Shaping a nanobody against a Hymenobacter busanensis protein

The surface this nanobody covers is a stretch of beta strands with an adjoining loop. Valine, leucine and methionine form a hydrophobic patch on the strands, accompanied by arginines, lysines and a glutamine, while the loop presents a tryptophan and a glycine. It belongs to the gliding motility-associated C-terminal domain-containing protein of Hymenobacter busanensis.

Target sequence: MPNVITPNGDGRNDRFAPHGLVGTGWNLVVLNRWGKQVYRCDDYRNDWGAEASAGVYYFMLRNTRLGAKYKGTVEVIR

Starting nanobody: QVQLQESGGGLVQAGGSLRLSCAASGSISDSDLVGWYRQAPGKQREFVAISWLGVPLYAGSVKGRFTISRDNAKNTVYLQMNSLEPEDTAVYYCNVNKRGVSYWGQGTQVTVSA

Predicted complex (target, then binder):
């Protein structure tokens, strides 16, 4: 799982893009450091992060079809 | 509209345990974000524990000591708090987020004495 993104507009690491999730039915929630939801998506397609403010975020991923789940933090560095 | 009512707060000595309950006036599903937040005097509100689609998330300060759970049939969210420390003293709030809309309880006071 990625633990850092750098959404600085250089086309590199600008979005939260875990390997192998696109088109496989992963649900994503992202919370800011205070626990407020800032993003939610059913079937995540690597499109969160480019507009995010700098800081530490929590993510929660669930794929109910596969019975799989992940959680962790990702740091946004601008 | 969902109304939330917390209970189970009180005064406890350090090392003790409390179980908080949050009764919701409407249905809760696994897709709803449910959680516990706390606010100590003079500090910002911080998350304590959040649960979504069977995935629990804890603040680092409470990990290993607190456990969030829910009983959707009873529309109730719980927080088991073990090994309590004076720094856990705060008003604890229940939160349910349904489709982007947040509902908050009025809070329950937890006081941990040395």
């Amino acid at each position: 799982m990625p633990n850092v993104i750098t959404p600085n507009g250089d086309g590199r690491n600008d979005r939260f893009a875990p390997h192998g999730l696109v088109g496989t039915g992963w649900n994503l929630v992202v919370l800011n450091r205070w626990g407020k939801q800032v993003y939610r998506c059913d079937d995540y397609r690597n499109d969160w992060g480019a507009e995010a403010s700098a800081g530490v975020y929590y993510f929660m991923l669930r794929n109910t079809r596969l019975g799989a789940k992940y959680k962790g933090t990702v740091e946004v560095i601008r | 509209q969902v109304q939330l009512q917390e209970s189970g707060g009180g005064l406890v000595q350090a090392g003790g345990s409390l179980r908080l309950s949050c009764a919701a006036s409407g249905s809760i599903s696994d897709s709803d974000l449910v959680g516990w937040y706390r606010q100590a005097p003079g500090k910002q509100r911080e998350f304590v524990a959040i649960s979504w689609l069977g995935v629990p998330l804890y603040a680092g300060s409470v990990k290993g000591r607190f456990t969030i759970s829910r009983d959707n049939a009873k529309n109730t969210v719980y927080l088991q708090m073990n090994s309590l420390e004076p720094e856990d003293t705060a008003v604890y709030y229940c939160n349910v987020n349904k489709r982007g809309v947040s509902y908050w309880g009025q809070g329950t006071q937890v006081t941990v004495s040395a």

Residues are numbered sequentially along each chain, not by an antibody scheme. All structures and changes in binding here come from computation, not experiment.

Initially, the binder's CDR2 lies across the strands, CDR1 reaches target Gln37 and Arg40, and framework residues Tyr37 and Phe47 meet the target's loop. Each mutant carries substitutions in the binder and is compared with the reference, the best design so far, beginning with the starting nanobody.

Mutant 1. L33F replaces a leucine resting on target Gln37, and V55I a valine against target Met60, Arg62, Lys69 and Lys71. The pair is predicted to be very harmful. The model cannot place this nanobody reliably, so there are no new contacts to show which substitution is responsible.

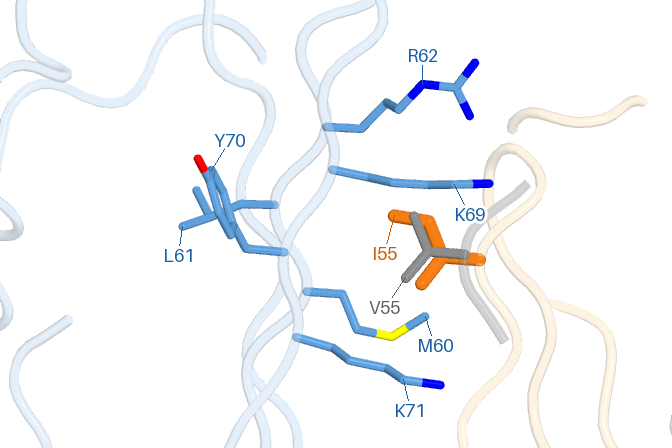
V55I near target Met60, Lys69 and Lys71, with the old side chain gray, the new one orange and target residues blue. Only one of the repeated predictions is pictured each time, with dashes for its possible hydrogen bonds; the text goes by what most predictions agree on, which may be fewer bonds.

Mutant 2. S31Y changes a serine with a backbone hydrogen bond to target Arg40, while W52V shrinks a tryptophan spread over target Asn27, Leu28, Val29, Arg40, Met60 and Leu61. This mutant comes out ahead in the prediction and becomes the reference. Tyr31 makes no lasting contact, Val52 sits on target Val29 and Met60, and binder Asp32 gains a salt bridge to target Arg40, although binder Ile50 loses its packing. Removing the bulky ring may let the aspartate reach the arginine.

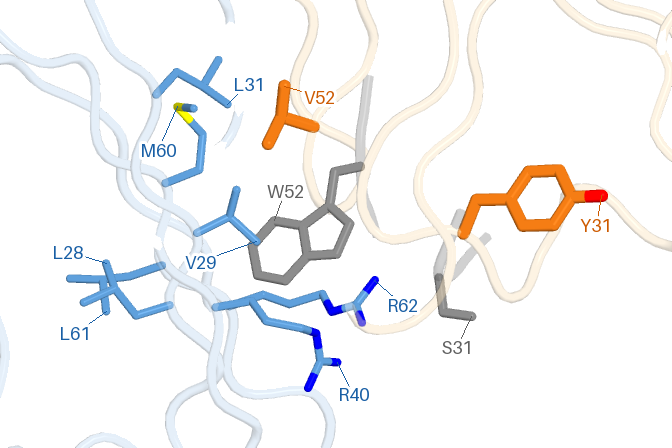
W52V and S31Y with target Val29, Arg40 and Met60.

Mutant 3. L33N alters a leucine now touching target Leu31, V34A a valine with no regular contact, and N97D an asparagine hydrogen-bonded to target Gln37. The predicted effect is strongly negative. No dependable binding arrangement emerges; losing a hydrophobic contact could contribute, but the cause is unresolved.

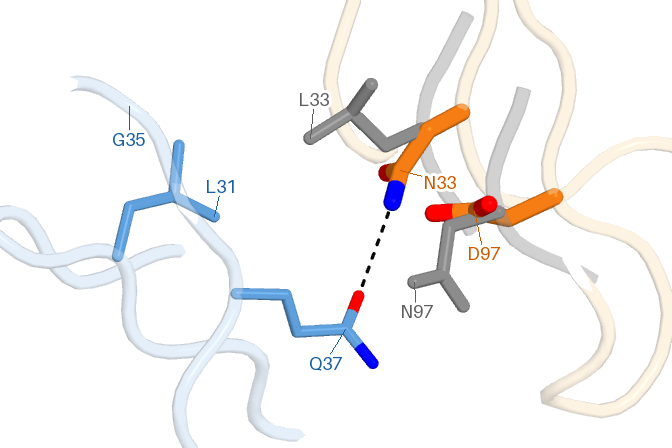
L33N and N97D with target Leu31, Gly35 and Gln37.

Mutant 4. D32E lengthens the partner of target Arg40, V52P replaces the valine on target Val29 and Met60, and G54A enlarges a glycine grazing target Lys69. The result is expected to be a much weaker binder. Its position on the target is uncertain, perhaps because adding proline and removing glycine restrict the shapes CDR2 can take.

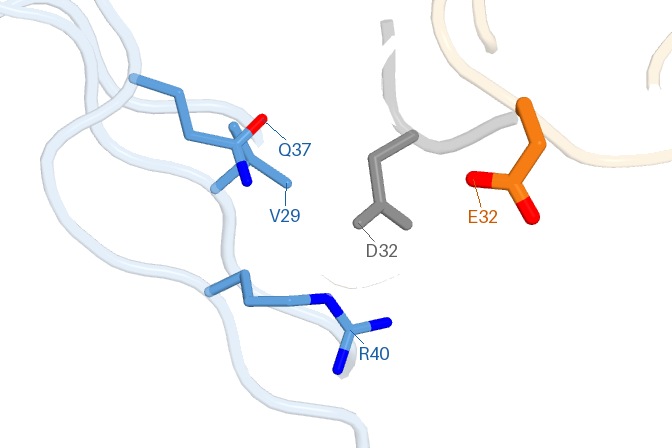
D32E, overlaid on the reference's pose, with target Val29, Gln37 and Arg40.

Mutant 5. I28L changes a residue without a stable target contact, and V55I extends the valine lying against target Lys69 and Lys71. Together they are predicted to be helpful, and both enter the reference. Binder Leu28 stays unengaged, while Ile55 keeps both lysines and adds target Met60. Its extra carbon plausibly fills space beside the methionine, though an indirect contribution from I28L is possible.

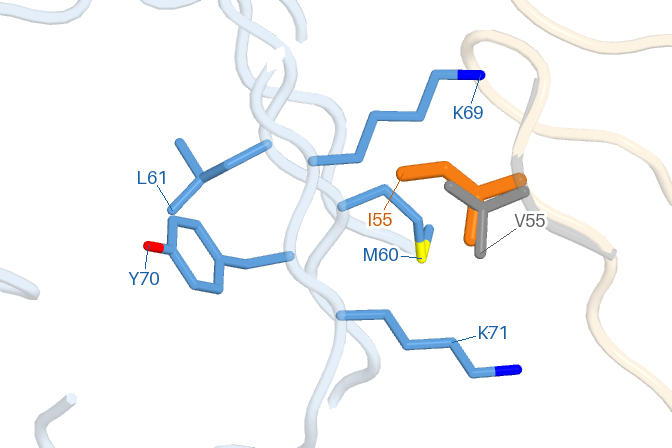
V55I beside target Met60, Lys69 and Lys71.

Mutant 6. N97Y puts a ring in place of the amide bonded to target Gln37, and G100S changes a glycine that brushes target Gln37 and Arg40. The mutant comes out behind in the prediction. Tyr97 leans on the glutamine without the hydrogen bond, and Ser100 finds no partner. Some framework contacts with target Trp34 and Gly35 also disappear, which may account for the decline.

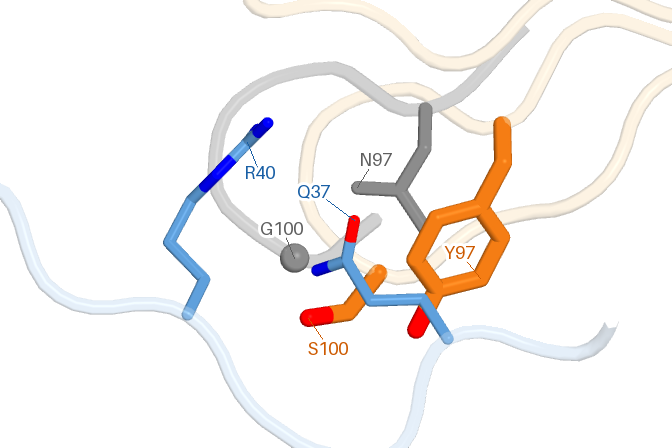
N97Y and G100S near target Gln37 and Arg40.

Mutant 7. L53W enlarges a leucine covering target Asn27 to Val29 and Met60 to Arg62, and N97H replaces the partner of target Gln37. A large negative effect is predicted. His97 preserves the hydrogen bond, and Trp53 covers the same residues as leucine, but its backbone hydrogen bond moves from target Arg62 to Lys69. That switch suggests the big ring displaces CDR2.

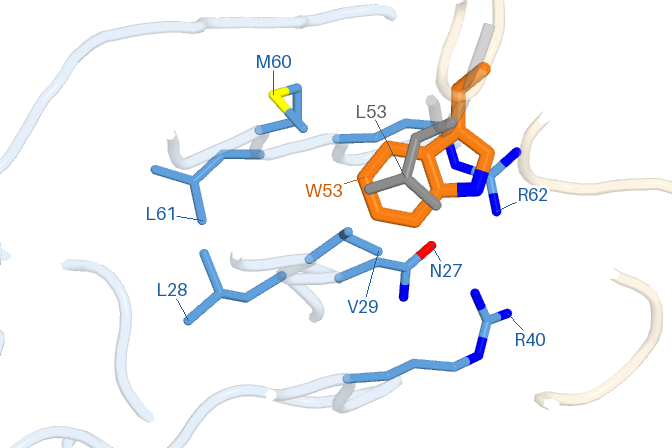
L53W with target Asn27, Val29, Met60 and Arg62.

Mutant 8. V52T introduces a hydroxyl where valine meets target Val29 and Met60, and N97D puts a charge on the neighbour of target Gln37. This is expected to be a weaker binder. Thr52 keeps both contacts, whereas Asp97 leaves the glutamine and only skims target Lys36, and framework packing on the target's loop thins. Placing a polar group against hydrophobic side chains may be part of the cost.

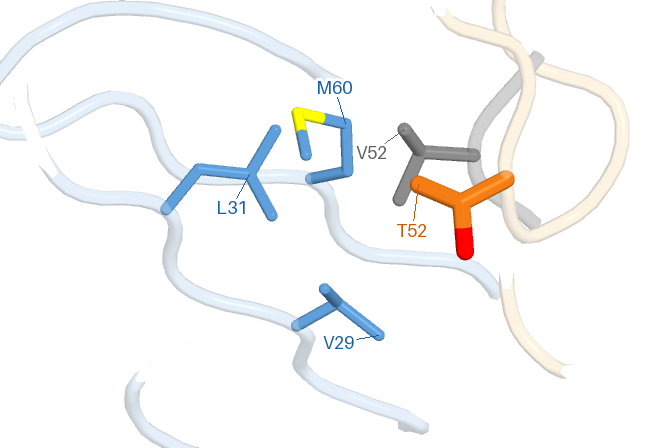
V52T beside target Val29, Leu31 and Met60.

Mutant 9. P56L removes a proline with a backbone hydrogen bond to target Lys71, and L57I reshapes the leucine on target Tyr58. The prediction puts this mutant far behind. The backbone bond survives and Ile57 adds target Met60, but binder Asn97 loses hold of target Gln37. The local contacts do not explain the result; proline's rigidity may matter.

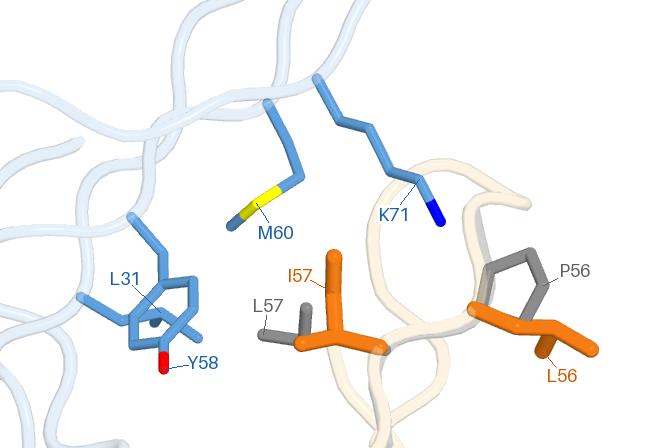
L57I and P56L with target Tyr58, Met60 and Lys71.

Mutant 10. V52T, I55L and P56Y change three CDR2 residues: the valine on target Val29 and Met60, the isoleucine on target Met60, Lys69 and Lys71, and the proline bonded to target Lys71. They are predicted to be highly harmful. All three positions keep their partners, yet binder Asn97 again parts from target Gln37. Altered shapes in CDR2 may shift how the rest of the nanobody sits.

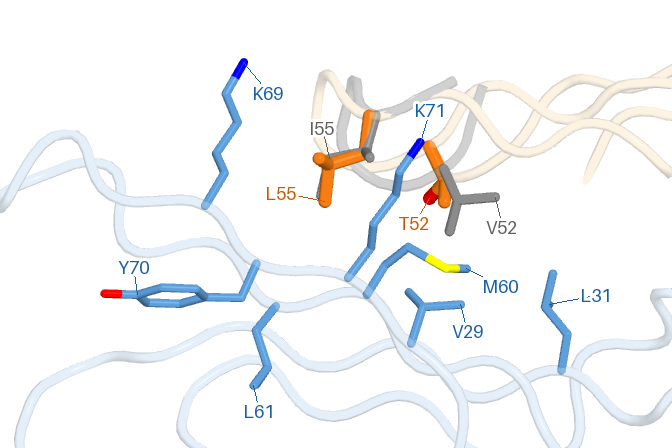
I55L and V52T with target Val29, Met60, Lys69 and Lys71.

Mutant 11. D32K reverses the charge paired with target Arg40, P56E replaces the proline bonded to target Lys71, and R99W changes an arginine in glancing contact with target Arg40. Much weaker binding is expected. The salt bridge is gone, with Lys32 only grazing target Asp42, while Glu56 and Trp99 add no contacts. A lysine probably suits the neighbourhood of an arginine poorly, though binder Asn97 also loses its hydrogen bond.

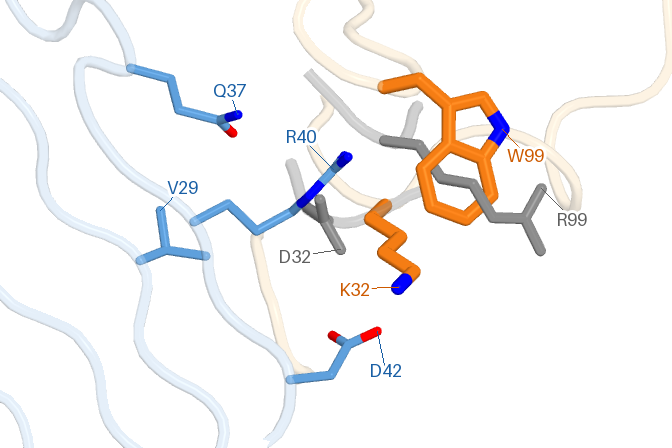
D32K and R99W near target Gln37, Arg40 and Asp42.

Mutant 12. I55V trims the isoleucine on target Met60, Lys69 and Lys71, and N97D swaps the amide bonded to target Gln37 for a carboxylate. The predicted effect is sharply negative. Val55 retains the same neighbours, but Asp97 scarcely reaches the glutamine. Looser packing and a charge lacking a good partner could both contribute.

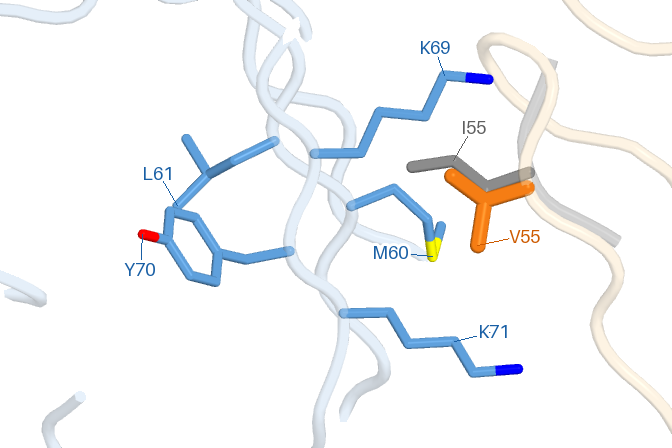
I55V with target Met60, Lys69 and Lys71.

Mutant 13. D32N neutralises the partner of target Arg40, while G54I and G100V replace glycines that lightly touch target Arg62 and Lys69, and target Gln37 and Arg40, respectively. This mutant falls far behind in the prediction. Ile54 engages both its neighbours and binder Asp30 pairs with target Arg62, but Asn32 and Val100 hold nothing. The gains apparently cannot offset losing the original salt bridge and some framework packing.

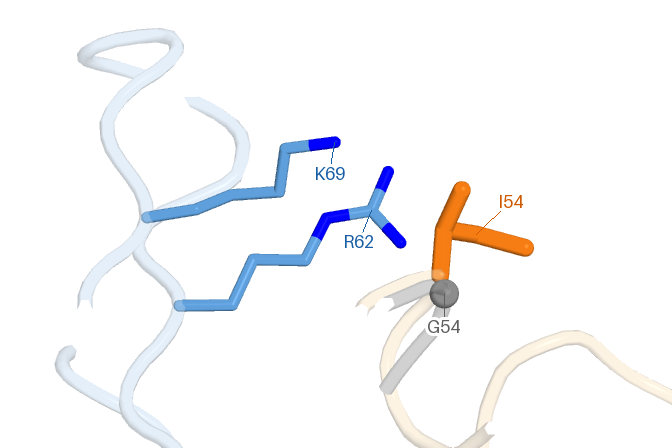
G54I near target Arg62 and Lys69.

Mutant 14. L53F makes the leucine spanning target Asn27 to Val29 and Met60 to Arg62 aromatic, and G100Q changes the glycine near target Gln37 and Arg40. The combination is predicted to be very harmful. Gln100 has no lasting contact. Phe53 additionally reaches target Arg40 and, like tryptophan, trades its backbone bond to target Arg62 for one to Lys69, again suggesting that a ring is too bulky here.

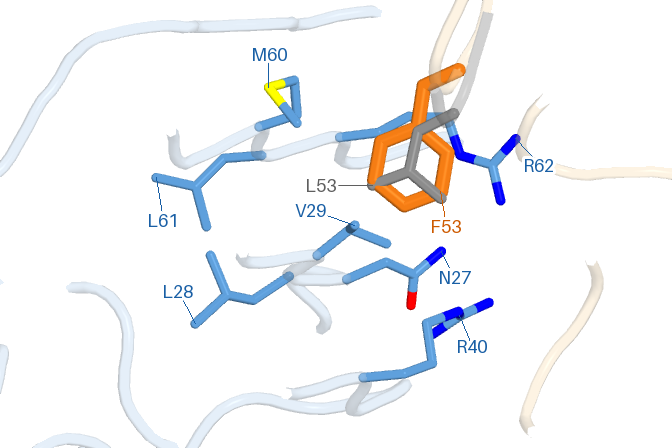
L53F with target Val29, Arg40, Met60 and Arg62.

Mutant 15. L53I changes the branching of that same leucine, N97T replaces the asparagine bonded to target Gln37, and G100W enlarges the glycine near target Gln37 and Arg40. The predicted effect is positive, and all three join the reference. Ile53 touches target Asn27, Val29, Met60 and Arg62, keeping the backbone bond to the last, while Thr97 is unengaged. Trp100 lies along target Gln37, Val38, Tyr39 and Arg40, and binder Arg99 gains a backbone hydrogen bond to that glutamine. The broad new tryptophan contact is a likely contributor, though it is not tested alone.

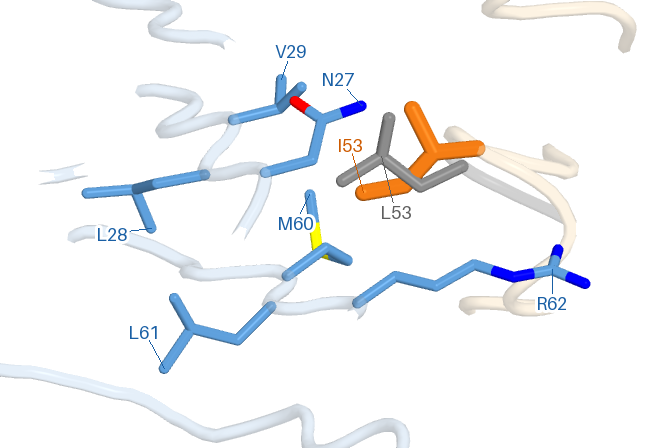
L53I with target Asn27, Val29, Met60 and Arg62.

Mutant 16. D32Q removes the charge facing target Arg40, V52I enlarges the valine on target Val29 and Met60, and W100E replaces the ring along target Gln37 to Arg40. A far weaker binder is expected. The model finds no trustworthy placement, plausibly because a salt bridge and a large packing surface are removed together.

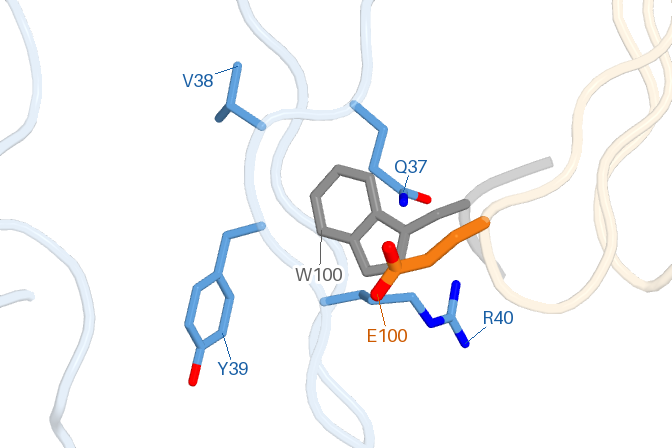
W100E, overlaid on the reference's pose, with target Gln37, Val38, Tyr39 and Arg40.

Mutant 17. V52T changes the valine on target Val29 and Met60, I53L the isoleucine bonded to target Arg62, and W100G the tryptophan along target Gln37 to Arg40. In the prediction, it comes out far behind. Thr52 and Leu53 hold the existing contacts, but Gly100 makes none, and framework packing on target Trp34 and Gly35 diminishes. Loss of the ring is the most evident explanation, although threonine may add to it.

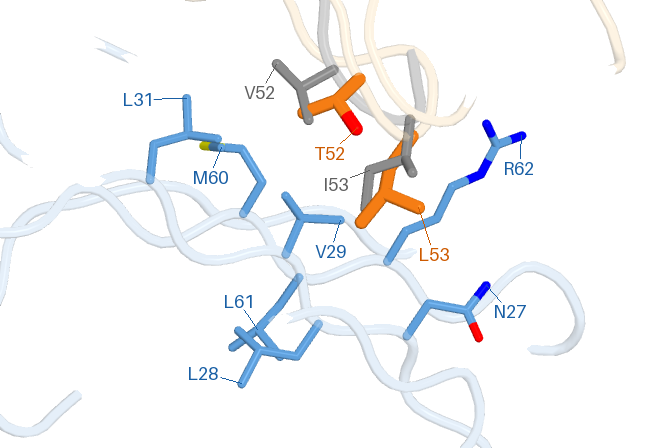
I53L and V52T with target Asn27, Val29, Met60 and Arg62.

Mutant 18. V52I and I53L alter the two residues sharing target Val29 and Met60, and T97D changes a threonine with no regular partner. The predicted effect is large and negative. Ile52 and Asp97 both reach target Gln37, the latter by a hydrogen bond, and Leu53 keeps the same neighbours. Binder Arg99, however, loses its contacts with target Gln37 and Arg40, so the new interactions may come at the price of unsettling CDR3.

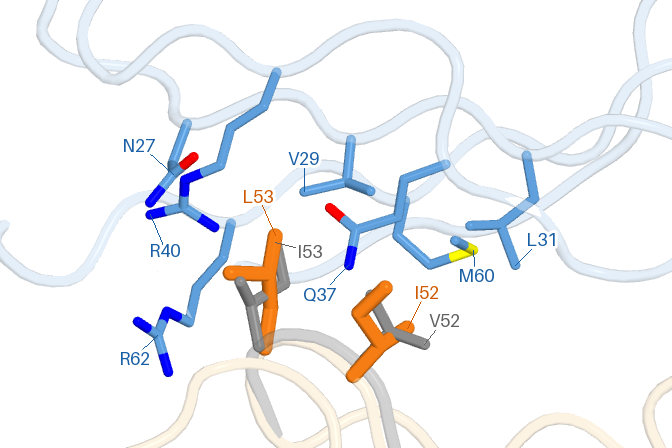
I53L and V52I with target Val29, Gln37, Met60 and Arg62.

The best design overall is mutant 15, which carries I28L, S31Y, W52V, L53I, V55I, N97T and G100W. It is expected to be a much stronger binder than the starting nanobody, and its interface is modelled with confidence.

Final sequence: QVQLQESGGGLVQAGGSLRLSCAASGSLSDYDLVGWYRQAPGKQREFVAISVIGIPLYAGSVKGRFTISRDNAKNTVYLQMNSLEPEDTAVYYCNVTKRWVSYWGQGTQVTVSA

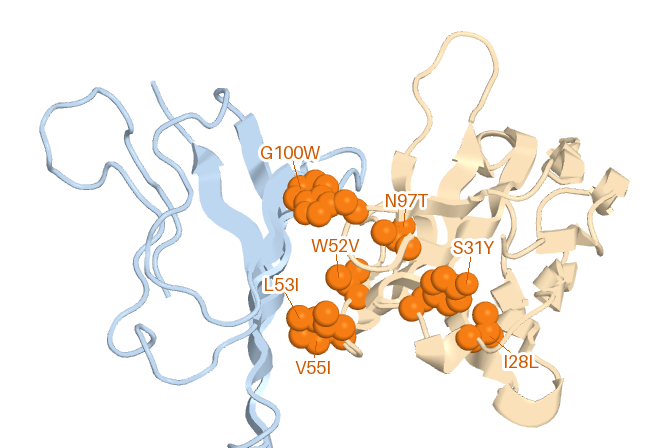
The whole final complex, with the target pale blue, the binder pale orange and side chains that differ from the start as orange spheres.

Against this target, the predictions favor compact, branched hydrophobic side chains in CDR2: Val52 and Ile53 over target Val29 and Met60, and Ile55 against target Met60, Lys69 and Lys71. Backbone hydrogen bonds link binder Ile53 to target Arg62 and binder Pro56 to target Lys71, while binder Leu57 rests on target Tyr58. Around target Arg40, they favor an aspartate at binder position 32 for the salt bridge and a broad aromatic ring at position 100, with binder Arg99 pairing with target Asp42. Framework residues Tyr37, Gln44, Glu46 and Phe47 hold the target's loop at Trp34 and Gly35, though no alternatives are tried there.

The predictions disfavor aromatic rings at binder position 53, threonine, proline or isoleucine in place of Val52, aspartate at 97, and replacement of Asp32, Leu33, Pro56 or Trp100. Because every mutant combines substitutions, these preferences are inferred from patterns across mutants rather than established one position at a time.